User: How can a binder grip a largely helical surface where hydrophobic side chains lie among charges of both signs? The target is a RelE/ParE family toxin from a Selenomonas type II toxin-antitoxin system, and the binder is a nanobody, numbered sequentially along its chain.

Target: MRYRLIVPAYVEAQIDACIAYIVQTLHNPDAARSVLDELVETYERLSCLPEAAPLCRDAYLRAKNYRIITLPHHHYLLIYRMEERIVYVVGFFHMRENYRDKL

Starting nanobody: QVQLVESGGGSVQAGGSLRLSCAASGVFSSAYYIGWFRQAPGKQREFVAAIFKSVDNAYYADSVKGRFTITRDNAKNTMYLQMDSLKPEDTAVYYCNAYIGPSGSLGGDYWGQGTQVTVSS

The predicted pose of the binder on its target:
């Protein structure tokens, strides 16, 4: 049974900005492609079993029923919520960002 | 539902040129990454060239720099690989690849079926 995954345009822009930073500023197109690989894998996991990832520990985000899932080998994460059979991705962030203030 | 279809492969003498095309059934302009890989018989698939969505410069394997040029035509949902000064070592099956954002349920890593390029000496 699959969930419908919705990734809004502003989140896709967050991802694109991250990829461009890794490629242009860090000069590491291999790492950028690896992040894309893991993002695709993470989207598949969210489409299949989104309830497996925990609620955010931050009280504000937890009150919104936001969940957090990290990429396996990179320091990035997705914040998302569930509504029926739909997963709504609400942000893509580096682990060291203050993403609470951006949500 | 995204399909990638390569065309333009064939046989050419060393020093010759070919242009490969990769047509997408989806929207290439939303792809974070578009690129070409190749695989010669008995060898692992290797990177050839790529474009990242918001990056001005294309990226190339050292073995093809100065000879190959990747371009994108977003209006036609098509990517091209211009291959000049071809060498027998360029003989391989060429694959196009794209990482497309999940507009709805269709995001993912997509590969074409491959097109054969044969360069004779």
């Amino acid at each position: 049974m699959r969930y419908r995954l919705i990734v809004p345009a502003y989140v896709e822009a967050q991802i694109d900005a991250c990829i461009a930073y890794i490629v242009q500023t860090l000069h590491n197109p291999d790492a950028a492609r690896s992040v894309l690989d893991e993002l695709v894998e993470t989207y598949e996991r969210l489409s299949c079993l989104p309830e497996a990832a925990p609620l955010c520990r931050d009280a504000y985000l937890r009150a919104k029923n936001y969940r957090i899932i990290t990429l396996p080998h990179h320091h990035y994460l997705l914040i998302y919520r569930m509504e029926e059979r739909i997963v709504y991705v609400v942000g893509f962030f580096h682990m060291r960002e203050n993403y609470r203030d951006k949500l | 539902q995204v399909q990638l279809v390569e065309s333009g492969g064939g046989s050419v003498q060393a020093g010759g040129s070919l242009r490969l095309s990769c047509a997408a059934s989806g929207v290439f302009s939303s792809a974070y990454y578009i690129g070409w890989f190749r695989q010669a018989p008995g060898k692992q698939r290797e990177f050839v060239a790529a474009i990242f969505k918001s990056v001005d410069n294309a990226y190339y394997a050292d073995s093809v720099k100065g000879r190959f040029t990747i371009t994108r035509d977003n209006a036609k949902n098509t990517m091209y690989l211009q291959m000049d000064s071809l060498k027998p070592e360029d003989t391989a099956v060429y694959y196009c690849n794209a990482y497309i954002g999940p507009s709805g349920s269709l995001g993912g890593d997509y590969w074409g079926q491959g097109t054969q390029v044969t360069v004779s000496s």

Model: It has to cover the nonpolar surface while leaving each nearby charge a partner or access to water. All structures and binding effects here are computed estimates, with no experimental test behind them.

User: The first round mutates the nanobody's CDR2 with Ser54→Ala. What comes of giving up the serine's hydrogen bond to target Asp16?

Model: Predicted affinity rises, and the mutation is kept. Ala54 rests against target Asp16, Ile19 and Ala20, so a methyl group may suit this partly nonpolar spot better than a hydroxyl.

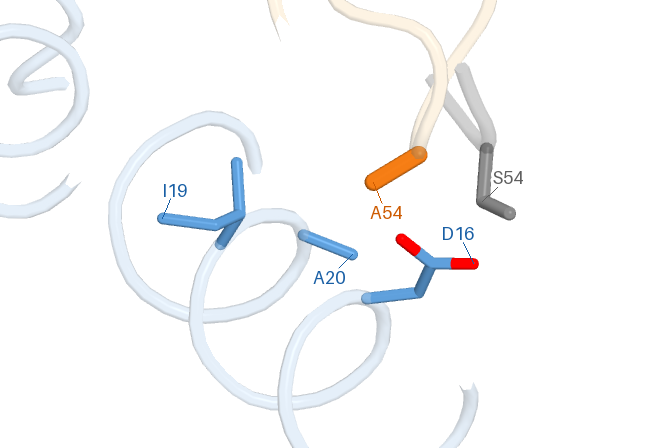
Ser54→Ala beside target Asp16, Ile19 and Ala20, with the old side chain gray, the new one orange and target residues blue. Each close-up shows one of several predicted models, with close polar atoms joined by dashes; the discussion ignores those that don't recur across predictions.

User: In CDR3, Asp109 lies near another negative charge, target Asp37. What does Asp109→Lys do?

Model: Predicted affinity hardly moves, so Asp109 stays. Lysine forms a salt bridge with target Asp37, but the cost of shedding water may cancel the gain.

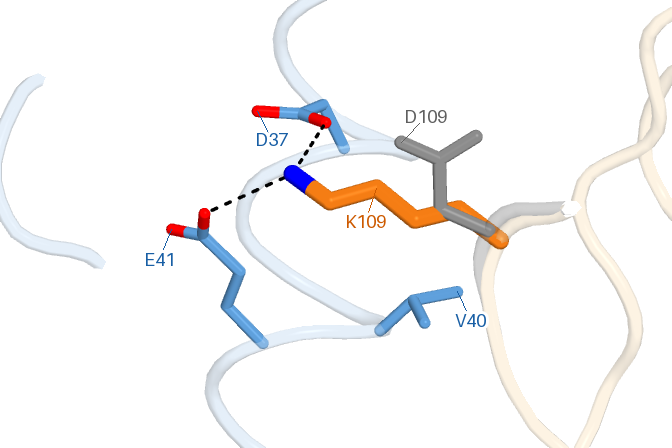
Asp109→Lys with target Asp37, Val40 and Glu41.

User: Tyr32 in CDR1 hydrogen-bonds to target Glu12 and Tyr43 and lies against Ile15, Leu36, Leu39 and Val40. What about Tyr32→Leu?

Model: It is predicted to destabilize the complex greatly, and is dropped. Leucine reaches only target Glu12, and contacts shift elsewhere: binder Phe52 loses target Leu36, and binder Ala54 loses target Ile19. The damage may reflect this wider rearrangement.

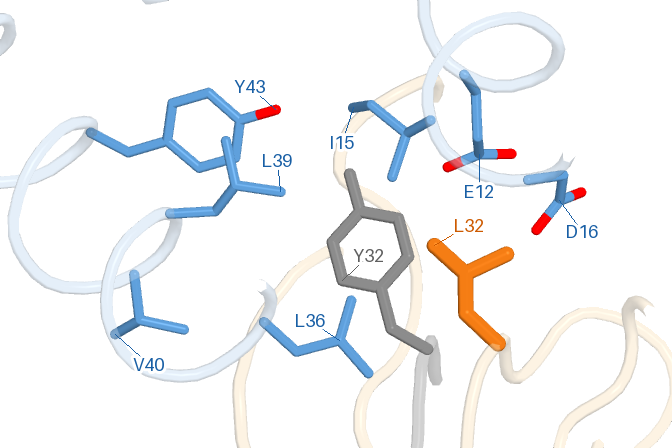
Tyr32→Leu among target Glu12, Ile15, Leu36 and Tyr43.

User: Next is Lys53→Arg + Tyr99→Ile. Lys53 in CDR2 pairs with target Asp16. Tyr99 in CDR3 lies along target Arg33, Leu36, Asp37 and Val40, hydrogen-bonding to the charged ones.

Model: Predicted affinity is higher, making this the best design so far. Arg53 forms salt bridges with target Glu12 and Asp16, Ile99 keeps the tyrosine's packing partners without its hydrogen bonds, and binder Asp109 gains a salt bridge to target Arg33. Arginine's broad charged group plausibly suits the neighboring acids, though neither mutation can be credited alone.

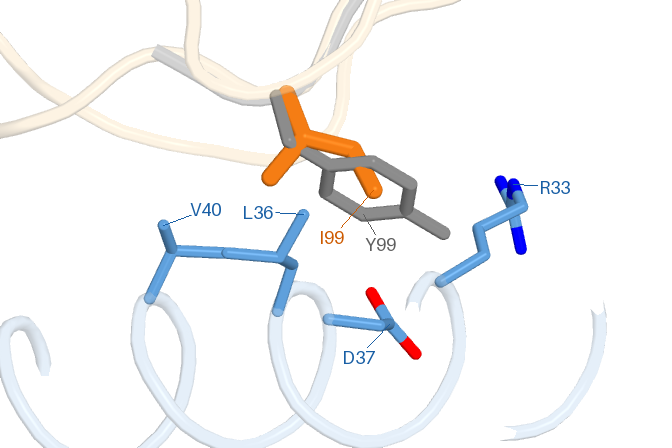
Tyr99→Ile against target Arg33, Leu36, Asp37 and Val40.

User: Building on that, how does Tyr33→Leu + Gly108→Asp fare? Tyr33 in CDR1 leans on target Arg33, while Gly108 in CDR3 just grazes target Val40.

Model: Predicted affinity falls, so neither is kept. Leu33 touches target Arg33 and Leu36, and Asp108 remains peripheral. These contacts don't explain the loss.

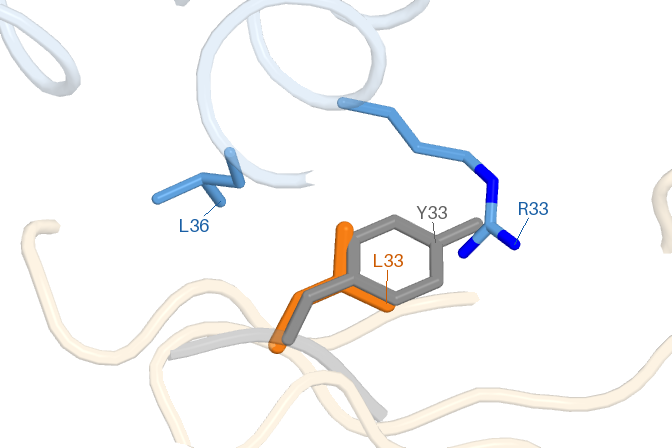
Tyr33→Leu beside target Arg33 and Leu36.

User: What if Tyr32→Leu is repeated now? The tyrosine still spans the hydrophobic patch between target Glu12 and Tyr43.

Model: This time it is predicted to be harmless, though with no gain Tyr32 stays. Leucine touches only target Leu36, while binder Arg53 settles against target Glu12. Perhaps the mutations at 53 and 99 make the interface less dependent on the ring.

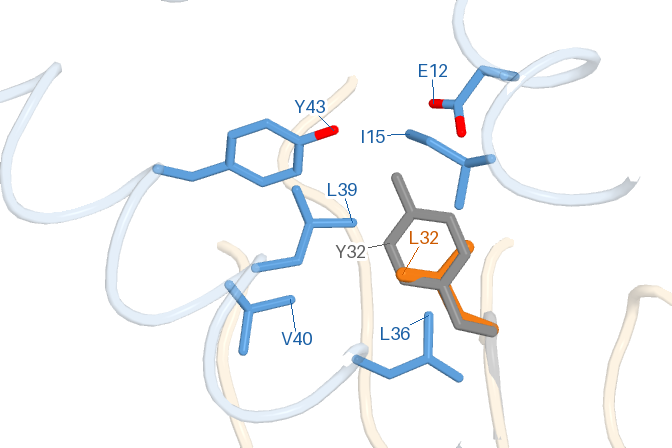
Tyr32→Leu with target Glu12, Leu36, Leu39 and Tyr43.

User: And Tyr32→Arg + Tyr33→Glu, replacing both the ring on that patch and the one against target Arg33?

Model: Predicted affinity falls steeply, and the pair is discarded. Arg32 touches target Ile15 and Leu36 and pairs with Asp16, but Glu33 meets target Arg33 without a salt bridge. Binder Ile99 loses target Arg33, Asp37 and Val40, suggesting that the new charges disturb neighboring packing.

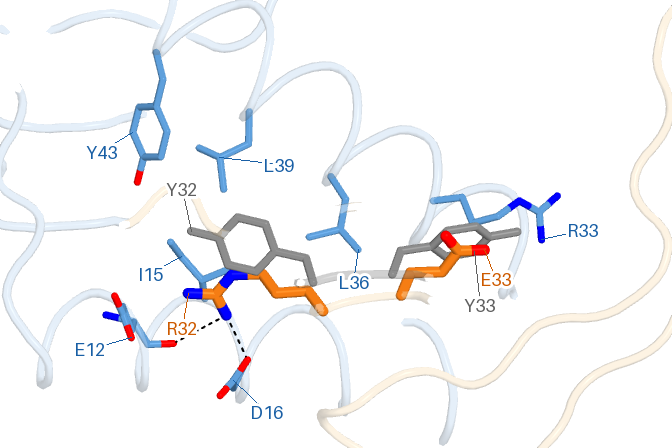
Tyr32→Arg + Tyr33→Glu near target Ile15, Asp16, Arg33 and Leu36.

User: Pro102 in CDR3 nestles against target Leu5, Val7 and Tyr43. What happens with Pro102→Met?

Model: Predicted affinity is about the same, and proline stays. Methionine finds no lasting contact, so this patch may contribute little.

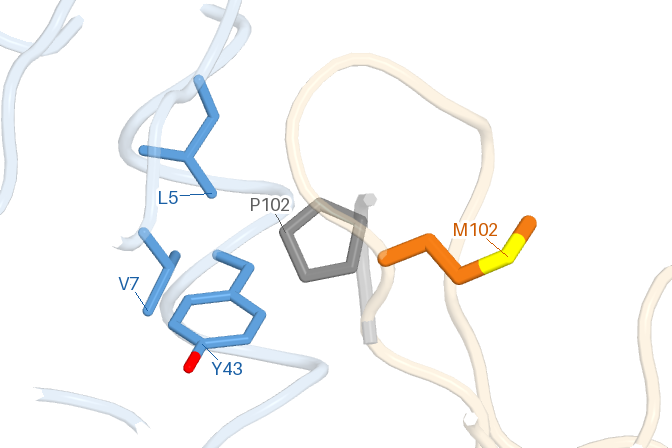
Pro102→Met with target Leu5, Val7 and Tyr43.

User: Consider Asn57→Gly + Asp109→Lys. Asn57 in CDR2 only brushes target Gln24, while Asp109 pairs with target Arg33 and sits against Asp37.

Model: The combination is predicted to be harmless but no help, and is left behind. Gly57 has no stable contact, Lys109 pairs with target Glu41, and binder Ile99 loses target Arg33. Exchanging salt bridges may be an even trade.

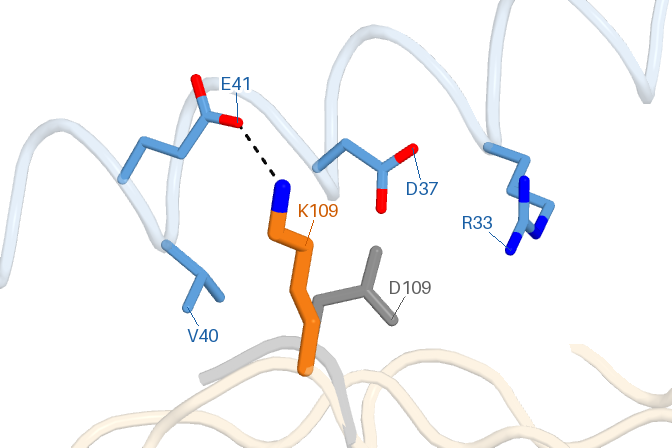
Asp109→Lys among target Arg33, Asp37, Val40 and Glu41.

User: What about Phe52→Asp + Arg53→Asn in CDR2? Phe52 covers target Ile19, Val23, Pro29, Ala32 and Leu36, and Arg53 bridges target Glu12 and Asp16.

Model: This is predicted to be very harmful, and is rejected. The nanobody cannot be placed reliably on the target, so its new contacts are unknown. Putting a carboxylate on a hydrophobic patch and removing a positive charge beside acids could both be costly.

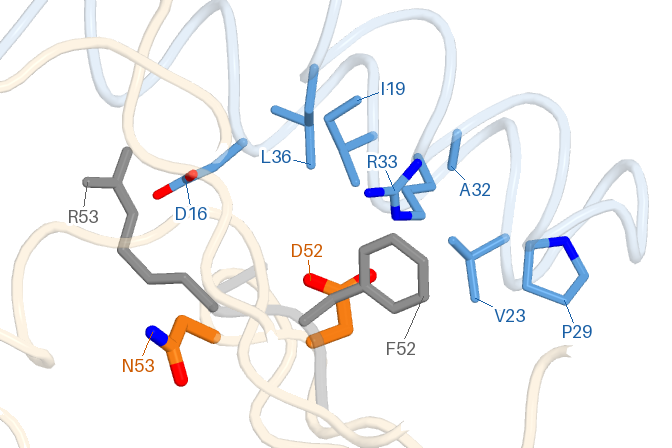
Phe52→Asp + Arg53→Asn, overlaid on the earlier design's pose, near target Asp16, Ile19, Val23 and Leu36.

User: How does Phe52→Tyr do on that same hydrophobic patch?

Model: It leaves predicted affinity essentially unchanged, so Phe52 remains. Tyrosine keeps most of the packing, loses target Ile19 and hydrogen-bonds to the backbone of target Pro29. Either aromatic ring seems to serve.

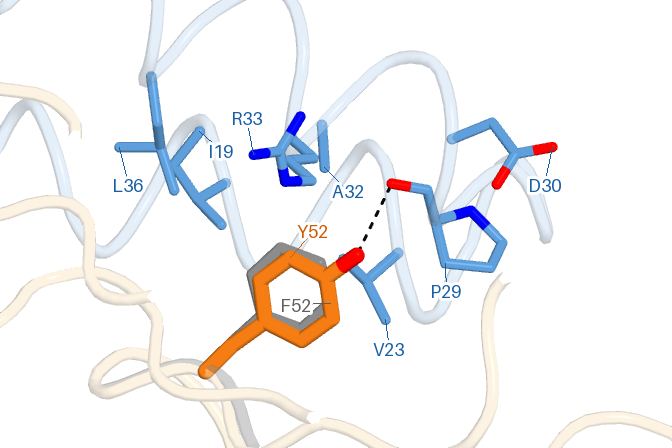
Phe52→Tyr against target Ile19, Val23, Pro29 and Ala32.

User: The next round is Ile99→Tyr + Asp109→Trp. Ile99 contacts target Arg33, Leu36, Asp37 and Val40, and Asp109 has its salt bridge to target Arg33.

Model: Predicted affinity is far lower than for the best design so far, which stands. Trp109 lies on target Arg33, Leu36 and Asp37, hydrogen-bonding to the last, while Tyr99 retains only target Leu36 and Val40. Binder Tyr32 also loses part of its hold. Two bulky rings may be competing for one stretch of helix.

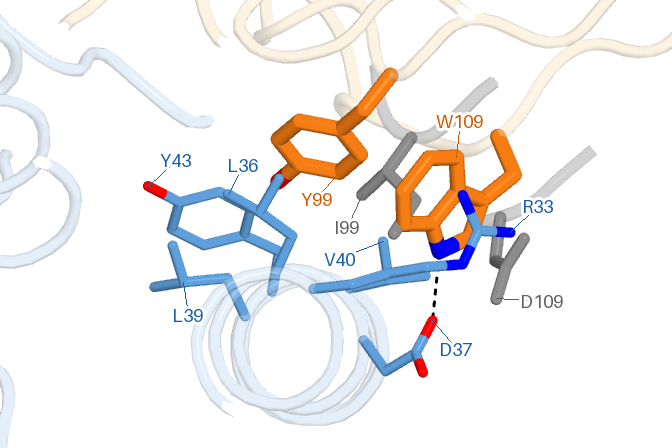
Ile99→Tyr + Asp109→Trp along target Arg33, Leu36, Asp37 and Val40.

User: Ala54 sits against target Asp16, Ile19 and Ala20. What does Ala54→Glu bring?

Model: It is predicted to be neutral, and alanine is retained. Glutamate touches only target Asp16, placing like charges together. The contacts don't show why that is tolerated.

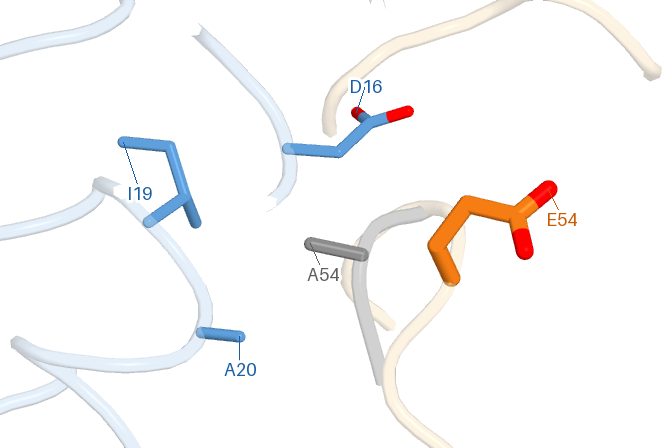
Ala54→Glu beside target Asp16, Ile19 and Ala20.

User: And Tyr32→Leu + Ile100→Val? Tyr32 stretches from target Glu12 to Tyr43, whereas Ile100 in CDR3 scarcely reaches target Val40.

Model: Predicted affinity holds level, and neither is adopted. Leu32 touches only target Leu36, and Val100 stays marginal. This fits the idea that leucine is tolerated once Arg53 and Ile99 are in the binder.

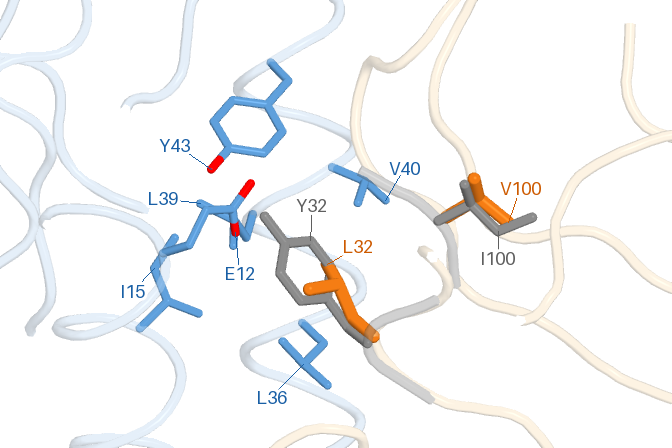
Tyr32→Leu + Ile100→Val with target Glu12, Leu36, Val40 and Tyr43.

User: What does Asp109→Lys do alone, now that the aspartate pairs with target Arg33?

Model: There is no appreciable change in predicted affinity, so Asp109 stays. Lysine again pairs with target Glu41, while binder Ile99 loses target Arg33 and Asp37. The gains and losses probably offset each other.

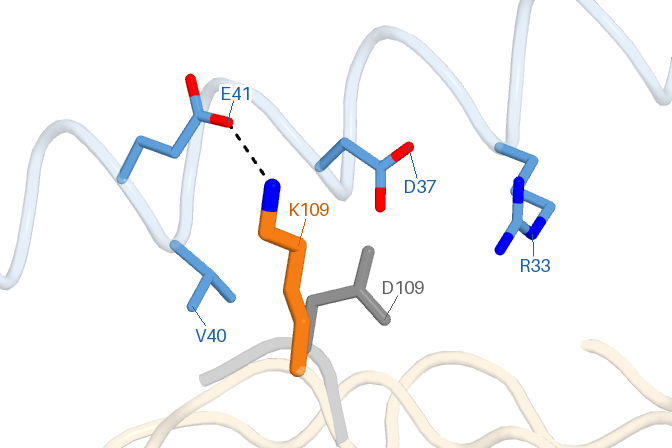
Asp109→Lys near target Arg33, Asp37 and Glu41.

User: How about Ile100→Met, where the isoleucine only skims target Val40?

Model: The swap is predicted to be harmless, without benefit, and is not carried forward. Methionine makes the same glancing contact, probably too slight to matter.

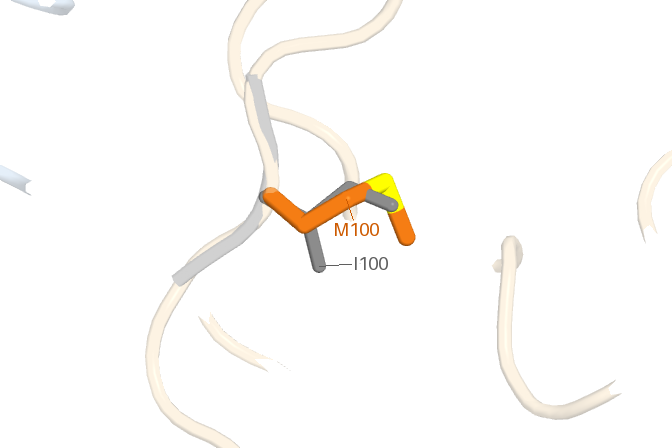
Ile100→Met, with no target residue near enough to be drawn.

User: What follows from Arg53→Tyr + Asp109→Tyr? Arg53 pairs with target Glu12 and Asp16, and Asp109 with target Arg33.

Model: Together they are predicted to destabilize the complex severely, and both are dropped. Tyr53 has no persistent contact. Tyr109 hydrogen-bonds to target Asp37 and touches Val40, but binder Tyr32, Phe37 and Ile99 each lose some packing. The missing salt bridges are a plausible cause, though the mutations' effects cannot be separated.

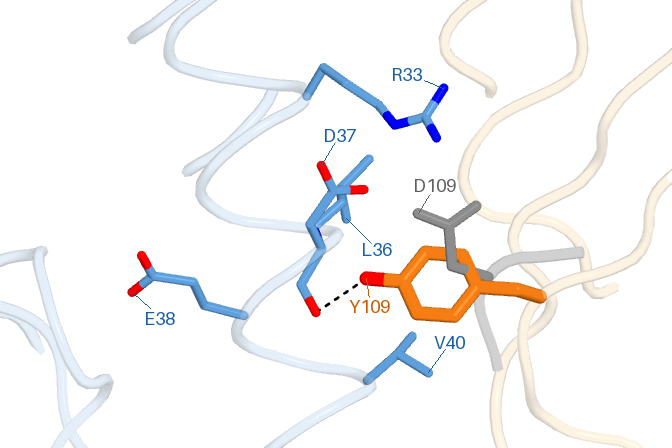
Asp109→Tyr beside target Arg33, Asp37 and Val40.

User: Which design is best overall, and what does this target want from a binder?

Model: The best carries Lys53→Arg + Ser54→Ala + Tyr99→Ile. Its predicted affinity is far higher than at the start, and its interface is modeled with confidence.

Final nanobody: QVQLVESGGGSVQAGGSLRLSCAASGVFSSAYYIGWFRQAPGKQREFVAAIFRAVDNAYYADSVKGRFTITRDNAKNTMYLQMDSLKPEDTAVYYCNAIIGPSGSLGGDYWGQGTQVTVSS

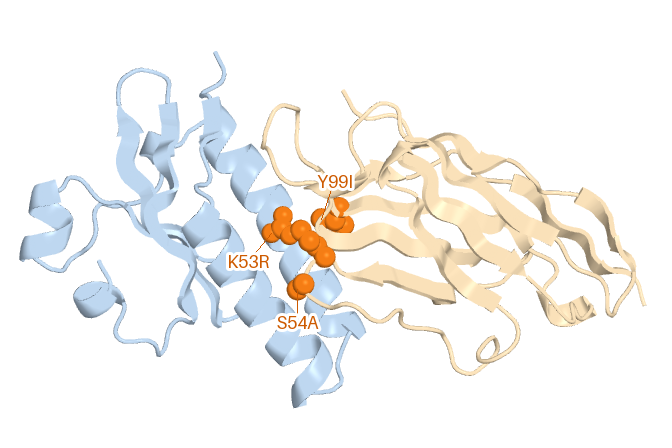
The whole final complex, with the target pale blue, the binder pale orange and the side chains changed from the start as orange spheres.

The predictions favor hydrophobic coverage bordered by matching charges. In the binder's CDR2, that means an aromatic ring at 52 over target Val23, Pro29 and Leu36, and arginine at 53 facing target Glu12 and Asp16. Alanine is preferred to serine at 54, although glutamate is tolerated. In CDR3, isoleucine at 99 suits the helix around target Leu36 and Val40, though its benefit appears only together with Arg53.

Binder Tyr32 makes broad contact, and leucine substitutes for it only in the designs carrying Arg53 and Ile99. Target Arg33 is met by binder Tyr33, Phe37, Asn97, Ile99 and Asp109. Binder positions 100 and 102 appear permissive, and 109 accepts either charge.

The combinations to avoid, on these predictions, put charges at both 32 and 33, pair Leu33 with Asp108, strip both the ring at 52 and the charge at 53, or add a bulky aromatic at 109 alongside tyrosine at 53 or 99.